The target is a PF14213 domain protein from Leptospira: MNNSVKITFENNFLSSRENGRLKRQEVEKLLNLGNSIEFDISNIRFIAGSYADELFGVLFIKLGGEFRNRISFKVQKKEESASVISTISEALDIRLNINSTNKNPVLSNFP

The starting nanobody, numbered sequentially rather than by an antibody scheme: EVQLVESGGGLVQAGGSLRLSCVASGINVAKNFMAWYRQPPGNERDWVATILGVLIIYADSVKGRFTVSRDNAKNTLYLQMNSLEPEDTATYYCWDDDNKIWGQGTLVTVSS

Co-folded model of the target and the binder:
Amino acid sequence: MNNSVKITFENNFLSSRENGRLKRQEVEKLLNLGNSIEFDISNIRFIAGSYADELFGVLFIKLGGEFRNRISFKVQKKEESASVISTISEALDIRLNINSTNKNPVLSNFP
Amino acid sequence: EVQLVESGGGLVQAGGSLRLSCVASGINVAKNFMAWYRQPPGNERDWVATILGVLIIYADSVKGRFTVSRDNAKNTLYLQMNSLEPEDTATYYCWDDDNKIWGQGTLVTVSS
């Protein structure tokens, strides 16, 4: 039985690929302990595509089919988070094109 | 022309399950920003869940009980509702945020 860990974002402007990678490494440690992650994106006003890709896009590749079992999102008001939701979705869609056919073995590397 | 048609509503006892369907035409449910809403009798429409690409987000009131899925071949969005309670009684609507189009709704009544 996995424990769910809620992750919030102190900064409401999330930018740079390096910062996304650092946050992903923090999340990966929690995932490796067997946790599931709930990202509370309610406070994010802006997220750069590169940050979203490095944090969420790379997790999508690494978790593959387990992404929906291990990762969830929380919003306070959907309308206020619509732009952030769209940016995150676009990052996942880009990665989906690379891995949607299971021709890329990267999807199998993150149990 | 964009059209969304919900079905699968009905009367169900508390603790039961029901699956709603939203058949779409004129759009691609796999690409559009889609959502489920519900309107309890005498109340405003409440957001239930959103699906965009592979991203699915649920309202807190339904997490763990409701599941969104889609069948791209049938251009259909589903809402699987488990562990239903009387407060889940509502008309359920499919919503296409890209085109700002509602379906006609399907009534779900959960009896004690």

Every structure here is a prediction, and every verdict on binding is computed from those models rather than measured.

## Design 1: Positions 53 and 56

In the binder's CDR2, glycine 53 changes to asparagine and isoleucine 56 to valine. Gly53 grazes the target's Arg68, Ser89 and Asp93, while Ile56 rests against Arg68.

The pair is predicted to be strongly deleterious. No reliable binding pose emerges, so neither change can be singled out.

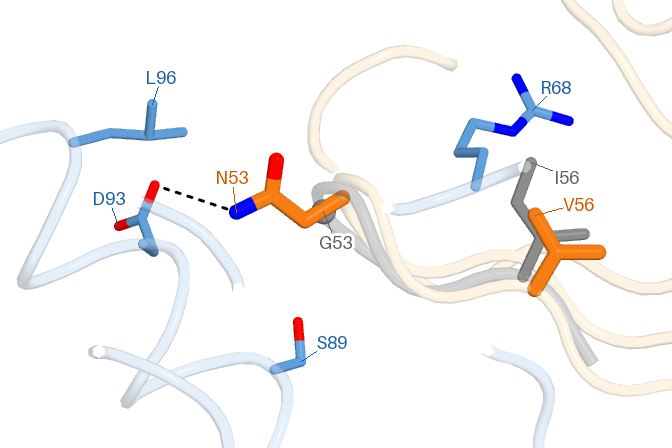
Glycine 53 to asparagine and isoleucine 56 to valine near target Arg68, Ser89 and Asp93, with old side chains gray, new ones orange and target residues blue. Throughout, dashed lines are the polar contacts of just the one model drawn; some don't hold up in repeat predictions, and the text doesn't count them.

## Design 2: Positions 31 and 54

Lysine 31 changes to glycine in CDR1, and valine 54 to alanine in CDR2. Lys31 has no lasting target contact. Val54 packs against the target's Phe60 and Leu92, and its backbone hydrogen-bonds to Arg68.

The predicted effect is deleterious. Gly31 also stays clear of the target, while Ala54 keeps valine's partners and adds a backbone hydrogen bond to target Asp93. Alanine may fill this hydrophobic spot less well, though the changes are not separated here.

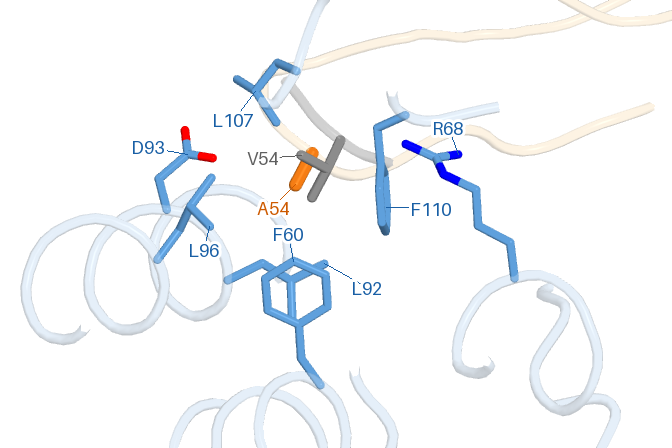
Valine 54 to alanine beside target Phe60, Arg68, Leu92 and Asp93.

## Design 3: Positions 54 and 55

Valine 54 to alanine now comes with leucine 55 to glycine. Next to Val54's patch, Leu55 nestles among the target's Phe73, Ile85, Ile88 and Ser89.

This combination is predicted to be strongly deleterious, and the model cannot settle on a pose. Trimming two adjacent hydrophobic side chains probably removes much of the loop's grip.

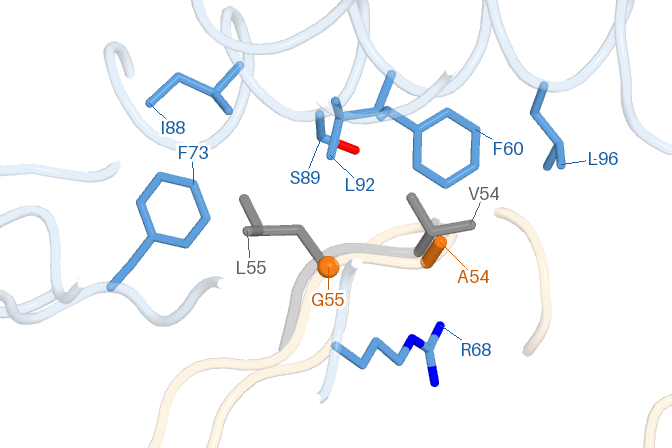
Valine 54 to alanine and leucine 55 to glycine, overlaid on the earlier pose near target Phe60, Phe73, Ile88 and Leu92.

## Design 4: Position 52

Leucine 52 changes to histidine in CDR2. The leucine lies against the target's Ser86 and Ser89, with a backbone hydrogen bond to Ser89.

Histidine is predicted to be beneficial, making this the best design so far. The contacts are the same and do not explain the gain, although a polar ring plausibly suits two serines better than leucine does.

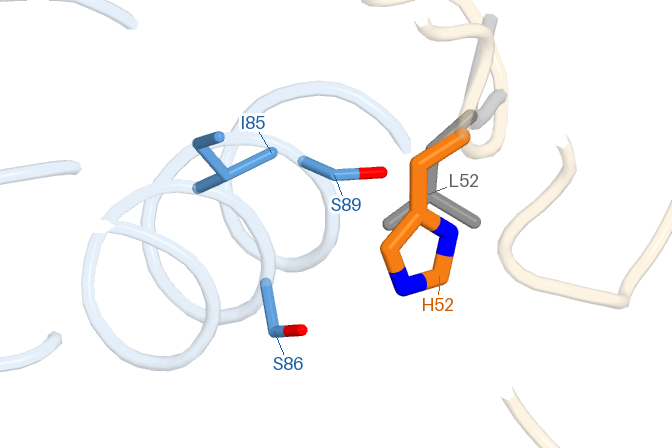
Leucine 52 to histidine against target Ser86 and Ser89.

## Design 5: Position 55

With His52 carried forward, leucine 55 changes to lysine. In this background the leucine touches the target's Phe73, Ile85, Ile88, Ser89 and Leu92.

The change is predicted to be severely deleterious, leaving no convincing pose. Burying a charge in such a nonpolar pocket is likely to be costly.

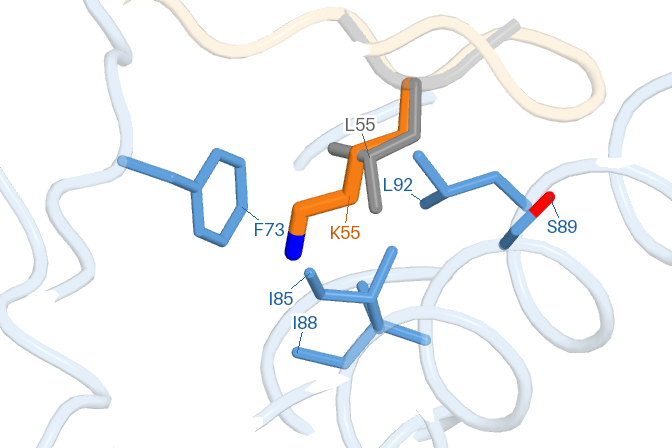
Leucine 55 to lysine, overlaid on the earlier pose among target Phe73, Ile85, Ile88 and Leu92.

## Design 6: Position 55

Leucine 55, in that same target pocket, changes to isoleucine.

Though just as hydrophobic, isoleucine is predicted to be strongly deleterious. It keeps four of leucine's partners but loses target Ile85. Isoleucine branches closer to the backbone, which suggests that the pocket selects for shape as well as greasiness.

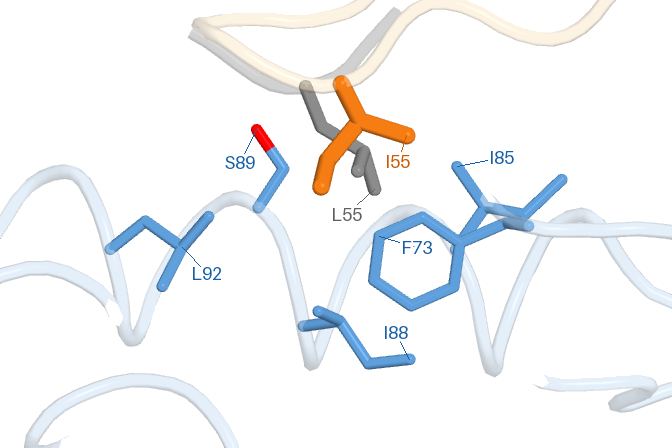
Leucine 55 to isoleucine among target Phe73, Ile85, Ile88 and Leu92.

## Design 7: Position 54

Valine 54 changes to isoleucine. In the best design so far, the valine touches the target's Phe60, Leu92 and Phe110.

The prediction is neutral, so valine stays. Ile54 meets the same residues and makes a backbone hydrogen bond to target Arg68. The site seems to have room for an extra carbon without rewarding it.

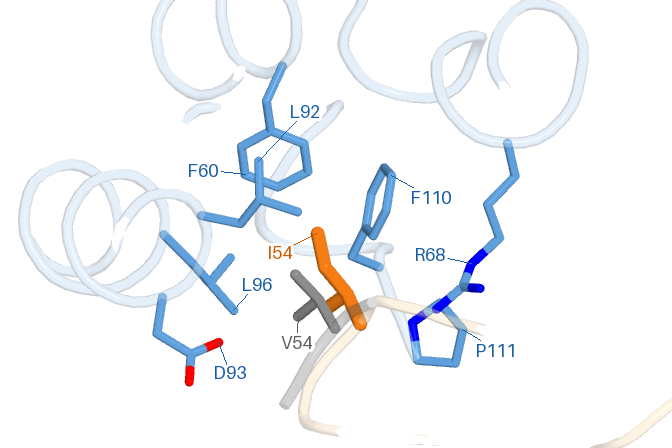
Valine 54 to isoleucine beside target Phe60, Arg68, Leu92 and Phe110.

## Design 8: Position 51

Isoleucine 51, a CDR2 residue that only brushes the target's Pro111, changes to glutamate.

Glutamate is predicted to be strongly deleterious, and no dependable pose remains. So faint a contact hardly explains this. The charge may instead unsettle the loop's own packing.

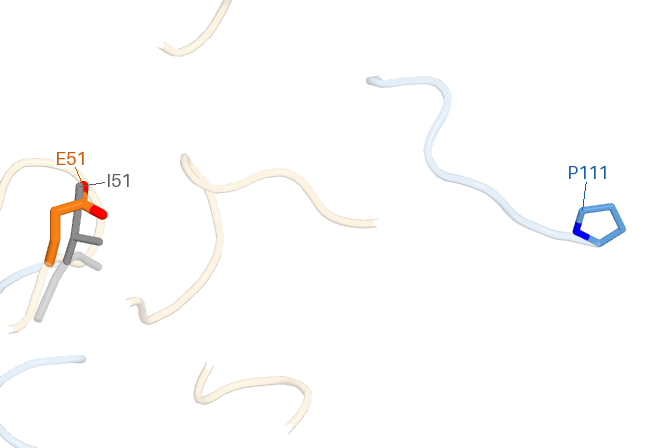
Isoleucine 51 to glutamate near target Pro111.

## Design 9: Positions 53 and 58

Glycine 53 and tyrosine 58 both change to asparagine. Gly53 skims the target's Ser89 and Asp93, and Tyr58 just reaches Phe73.

Together they are predicted to be deleterious. Asn53 hydrogen-bonds to target Ser89 and leans on Asp93, but Asn58 has no steady partner. Binder Phe33 also loses target Ala82, and binder Arg70 loses target Pro111. The new hydrogen bond apparently fails to offset these losses.

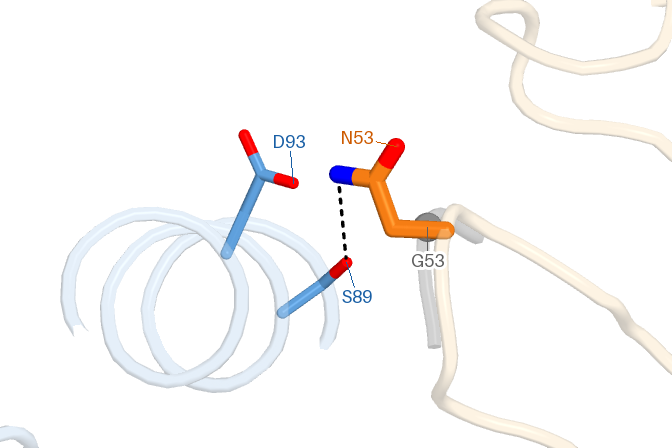
Glycine 53 to asparagine beside target Ser89 and Asp93.

## Design 10: Position 54

Valine 54 changes to alanine, this time alone. Valine's target partners are Phe60, Leu92 and Phe110.

Alanine is predicted to be deleterious. It gains a backbone hydrogen bond to target Asp93 but no longer reaches Phe110, and binder Arg70 loses its hydrogen bond to target Pro111. Since isoleucine is tolerated, the patch probably needs at least valine's bulk.

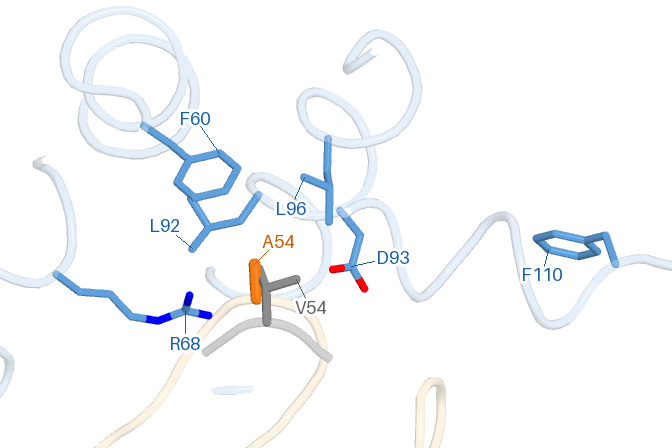
Valine 54 to alanine near target Phe60, Leu92, Asp93 and Phe110.

## Design 11: Positions 52 and 57

Histidine 52 returns to leucine, and isoleucine 57 changes to tyrosine. His52 sits on the target's Ser86 and Ser89, while Ile57 packs against Phe73 and Ile85.

The predicted result is strongly deleterious, with no trustworthy pose. Leu52 allows a pose in the starting design, so suspicion falls on the tyrosine, which may be too large for its spot.

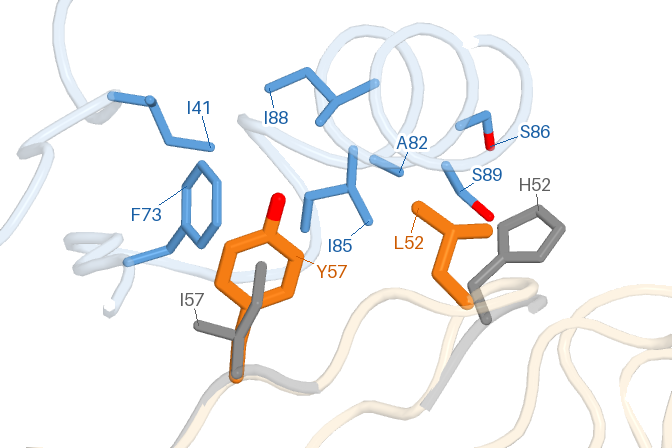
Histidine 52 to leucine and isoleucine 57 to tyrosine, overlaid on the earlier pose near target Phe73, Ile85, Ser86 and Ser89.

## Design 12: Positions 33 and 51

Phenylalanine 33 changes to glutamine in CDR1, and isoleucine 51 to tyrosine. Phe33 covers the target's Lys78, Ala82 and Ile85, whereas Ile51 grazes Pro111.

The pair is predicted to be strongly beneficial, and this becomes the best design so far. Gln33 still packs against target Lys78 and Ile85, while adding hydrogen bonds to Lys78 and the backbone of Ala82. Tyr51 hydrogen-bonds to the backbone of target Pro111, which binder Arg70 releases. Both changes may help by pairing with polar groups that the old side chains could only cover.

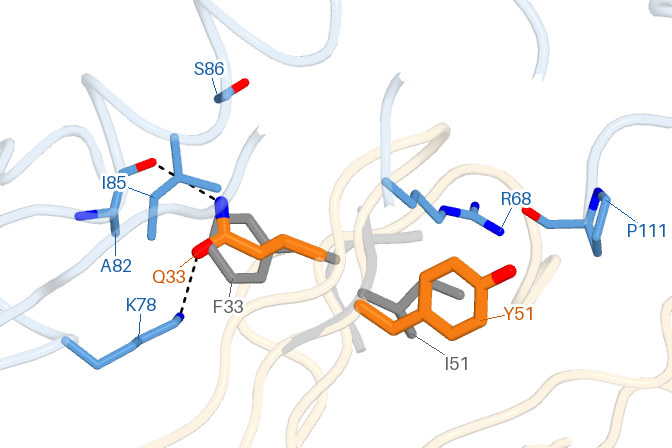
Phenylalanine 33 to glutamine and isoleucine 51 to tyrosine, with target Lys78, Ala82, Ile85 and Pro111.

## Design 13: Positions 50 and 97

Building on Gln33 and Tyr51, threonine 50 changes to isoleucine in CDR2, and aspartate 97 to glutamate in CDR3. Thr50 touches the target's Lys78, and Asp97 forms a salt bridge with it.

These changes are predicted to be beneficial, and both join the best design so far. Ile50 adds target Ile85 to its contacts, and Glu97 keeps the salt bridge while reaching Ala82. Binder Ala35 and Tyr37 close around the lysine, though Tyr37 gives up a hydrogen bond to target Glu79. Binder Trp47 gains one to the backbone of target Gln76. A snugger enclosure for the lysine likely explains the gain.

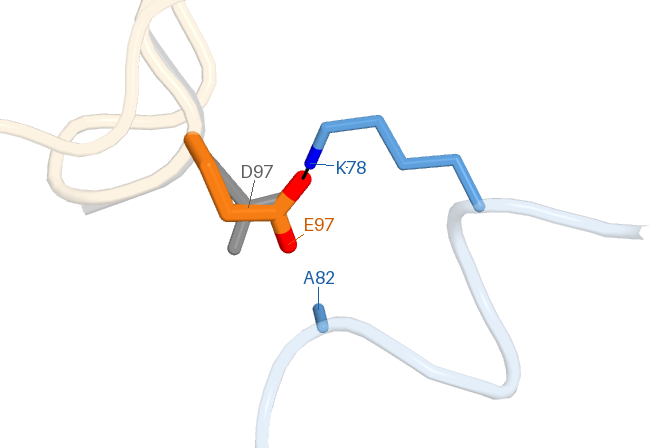
Aspartate 97 to glutamate beside target Lys78 and Ala82.

## Design 14: Positions 33 and 50

Glutamine 33 changes to leucine, and isoleucine 50 returns to threonine. Both old residues pack against the target's Lys78 and Ile85, and Gln33 hydrogen-bonds to Lys78 and Ala82.

The model predicts a strongly deleterious effect. Leu33 keeps only target Ile85, which Thr50 scarcely reaches. Both let go of Lys78, as does binder Ala35, so the lysine's enclosure appears to open.

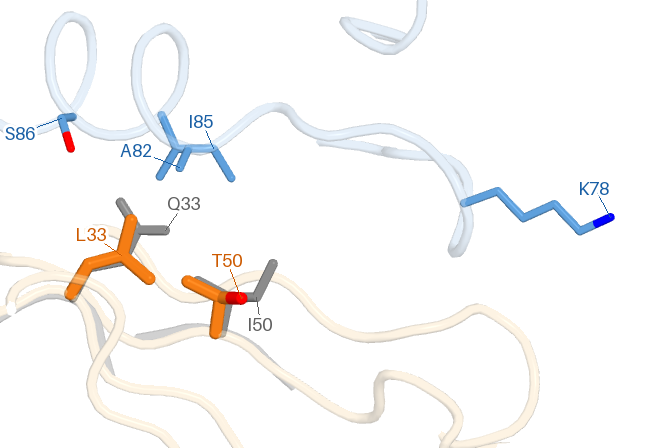
Glutamine 33 to leucine and isoleucine 50 to threonine near target Lys78, Ala82 and Ile85.

## Design 15: Positions 56 and 97

Isoleucine 56 changes to leucine, and glutamate 97 to phenylalanine. Ile56 rests on the target's Arg68, while Glu97 pairs with Lys78 and touches Ala82.

This design is predicted to be strongly deleterious. Leu56 preserves its contact. Phe97 lies against target Lys78 but cannot form a salt bridge, and binder Gln33 and Ala35 stop packing there. Losing the lysine's charge partner is the likelier cause.

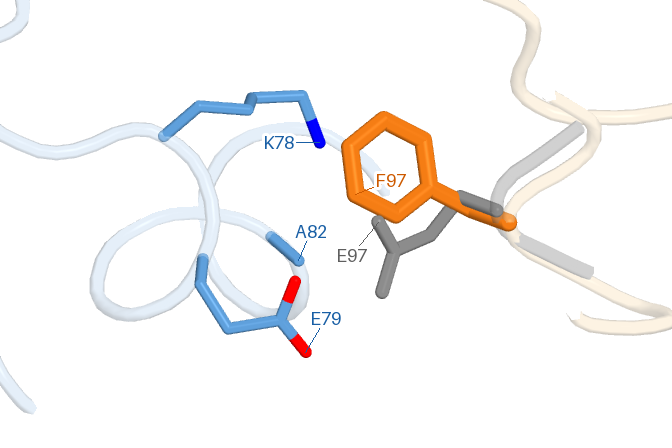
Glutamate 97 to phenylalanine near target Lys78, Glu79 and Ala82.

## Design 16: Position 51

Tyrosine 51 changes to histidine. In the best design so far, the tyrosine only lightly touches the target's Arg68 and Pro111.

The swap is predicted to be deleterious. His51 packs against target Pro111 and hydrogen-bonds to its backbone, and binder Gly53 and Val54 gain contacts. However, binder Gln33 loses its packing and its hydrogen bond to target Ala82. The binder may be trading a more valuable grip for a lesser one.

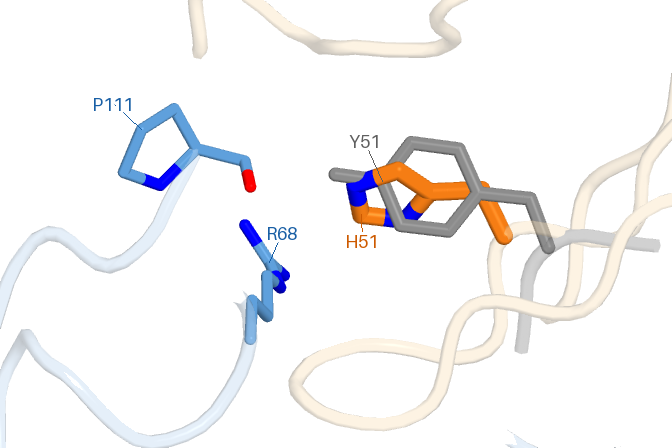
Tyrosine 51 to histidine near target Arg68 and Pro111.

## Design 17: Positions 51 and 52

Tyrosine 51 changes to aspartate, and histidine 52 to tyrosine. Tyr51 brushes the target's Arg68 and Pro111, while His52 lies on Ser86 and Ser89, its backbone bonded to the latter.

The outcome is predicted to be strongly deleterious, and the pose shifts. Asp51 has no lasting contact, Tyr52 leaves the serines for target Ile85, and binder Gln33 loses its hydrogen bonds. Either change could be responsible, although the aspartate echoes the earlier glutamate at 51.

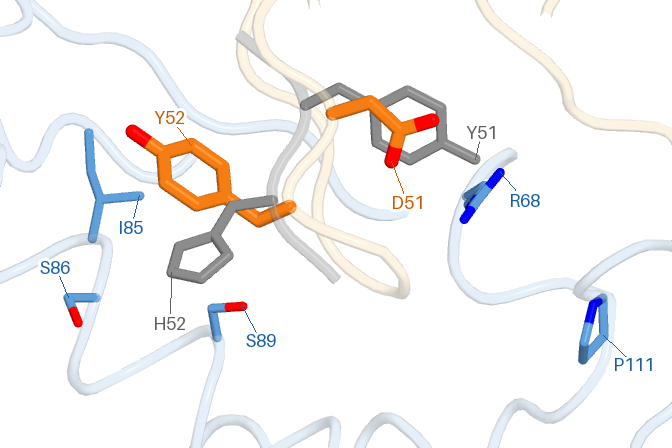
Tyrosine 51 to aspartate and histidine 52 to tyrosine near target Arg68, Ile85, Ser86, Ser89 and Pro111.

## Design 18: Position 33

Glutamine 33 changes to valine. The glutamine packs against the target's Lys78 and Ile85 and hydrogen-bonds to Lys78 and Ala82.

Valine is predicted to be strongly deleterious. It makes no steady target contact, binder Ala35 and Tyr37 slip off target Lys78, and binder Ile50 loses target Ile85. Valine probably lacks both the reach of phenylalanine or glutamine and the latter's hydrogen bonding.

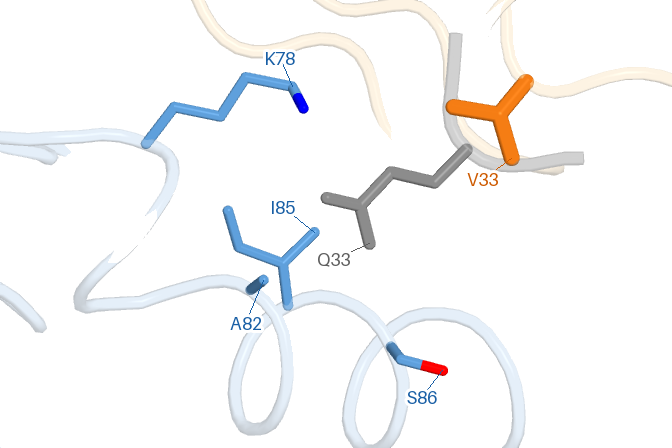
Glutamine 33 to valine near target Lys78, Ala82 and Ile85.

## What this target wants

The best overall is design 13, with Gln33, Ile50, Tyr51, His52 and Glu97. Its modelled interface is confident, and it is predicted to bind far better than the start.

Its sequence: EVQLVESGGGLVQAGGSLRLSCVASGINVAKNQMAWYRQPPGNERDWVAIYHGVLIIYADSVKGRFTVSRDNAKNTLYLQMNSLEPEDTATYYCWDEDNKIWGQGTLVTVSS

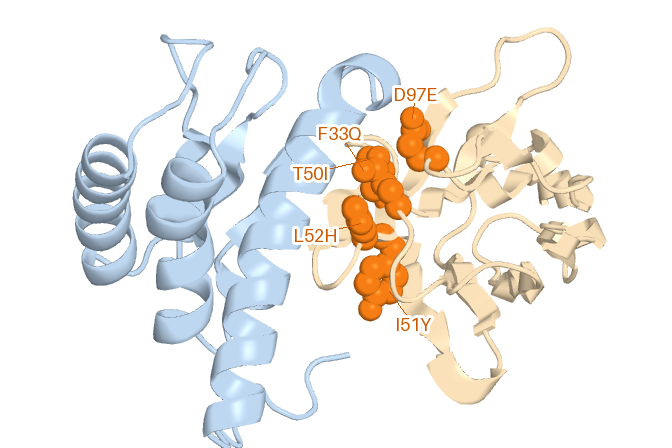
The final complex, with the target pale blue, the binder pale orange and side chains that differ from the start as orange spheres.

The predictions favor a closely fitted hydrophobic CDR2. That means valine or isoleucine at 54 for the target's Phe60, Leu92 and Phe110, and leucine at 55 for its Phe73, Ile88 and Leu92. Histidine at 52 suits the target's Ser86 and Ser89, and tyrosine is preferred to histidine at 51.

They also favor enclosing the target's Lys78, with hydrogen bonds from glutamine at 33, packing from isoleucine at 50 and a salt bridge from glutamate at 97, though the last two are introduced only together. Binder Asp60 and Lys63 add salt bridges to target Lys74 and Glu38, respectively, but are never varied.

The predictions argue against shrinking 54, changing the shape or charge of 55, placing an acid at 51, or using a short hydrophobic residue at 33. Less certainly, they disfavor an aromatic ring at 57 or 97. New contacts in one place count for little when these anchors loosen.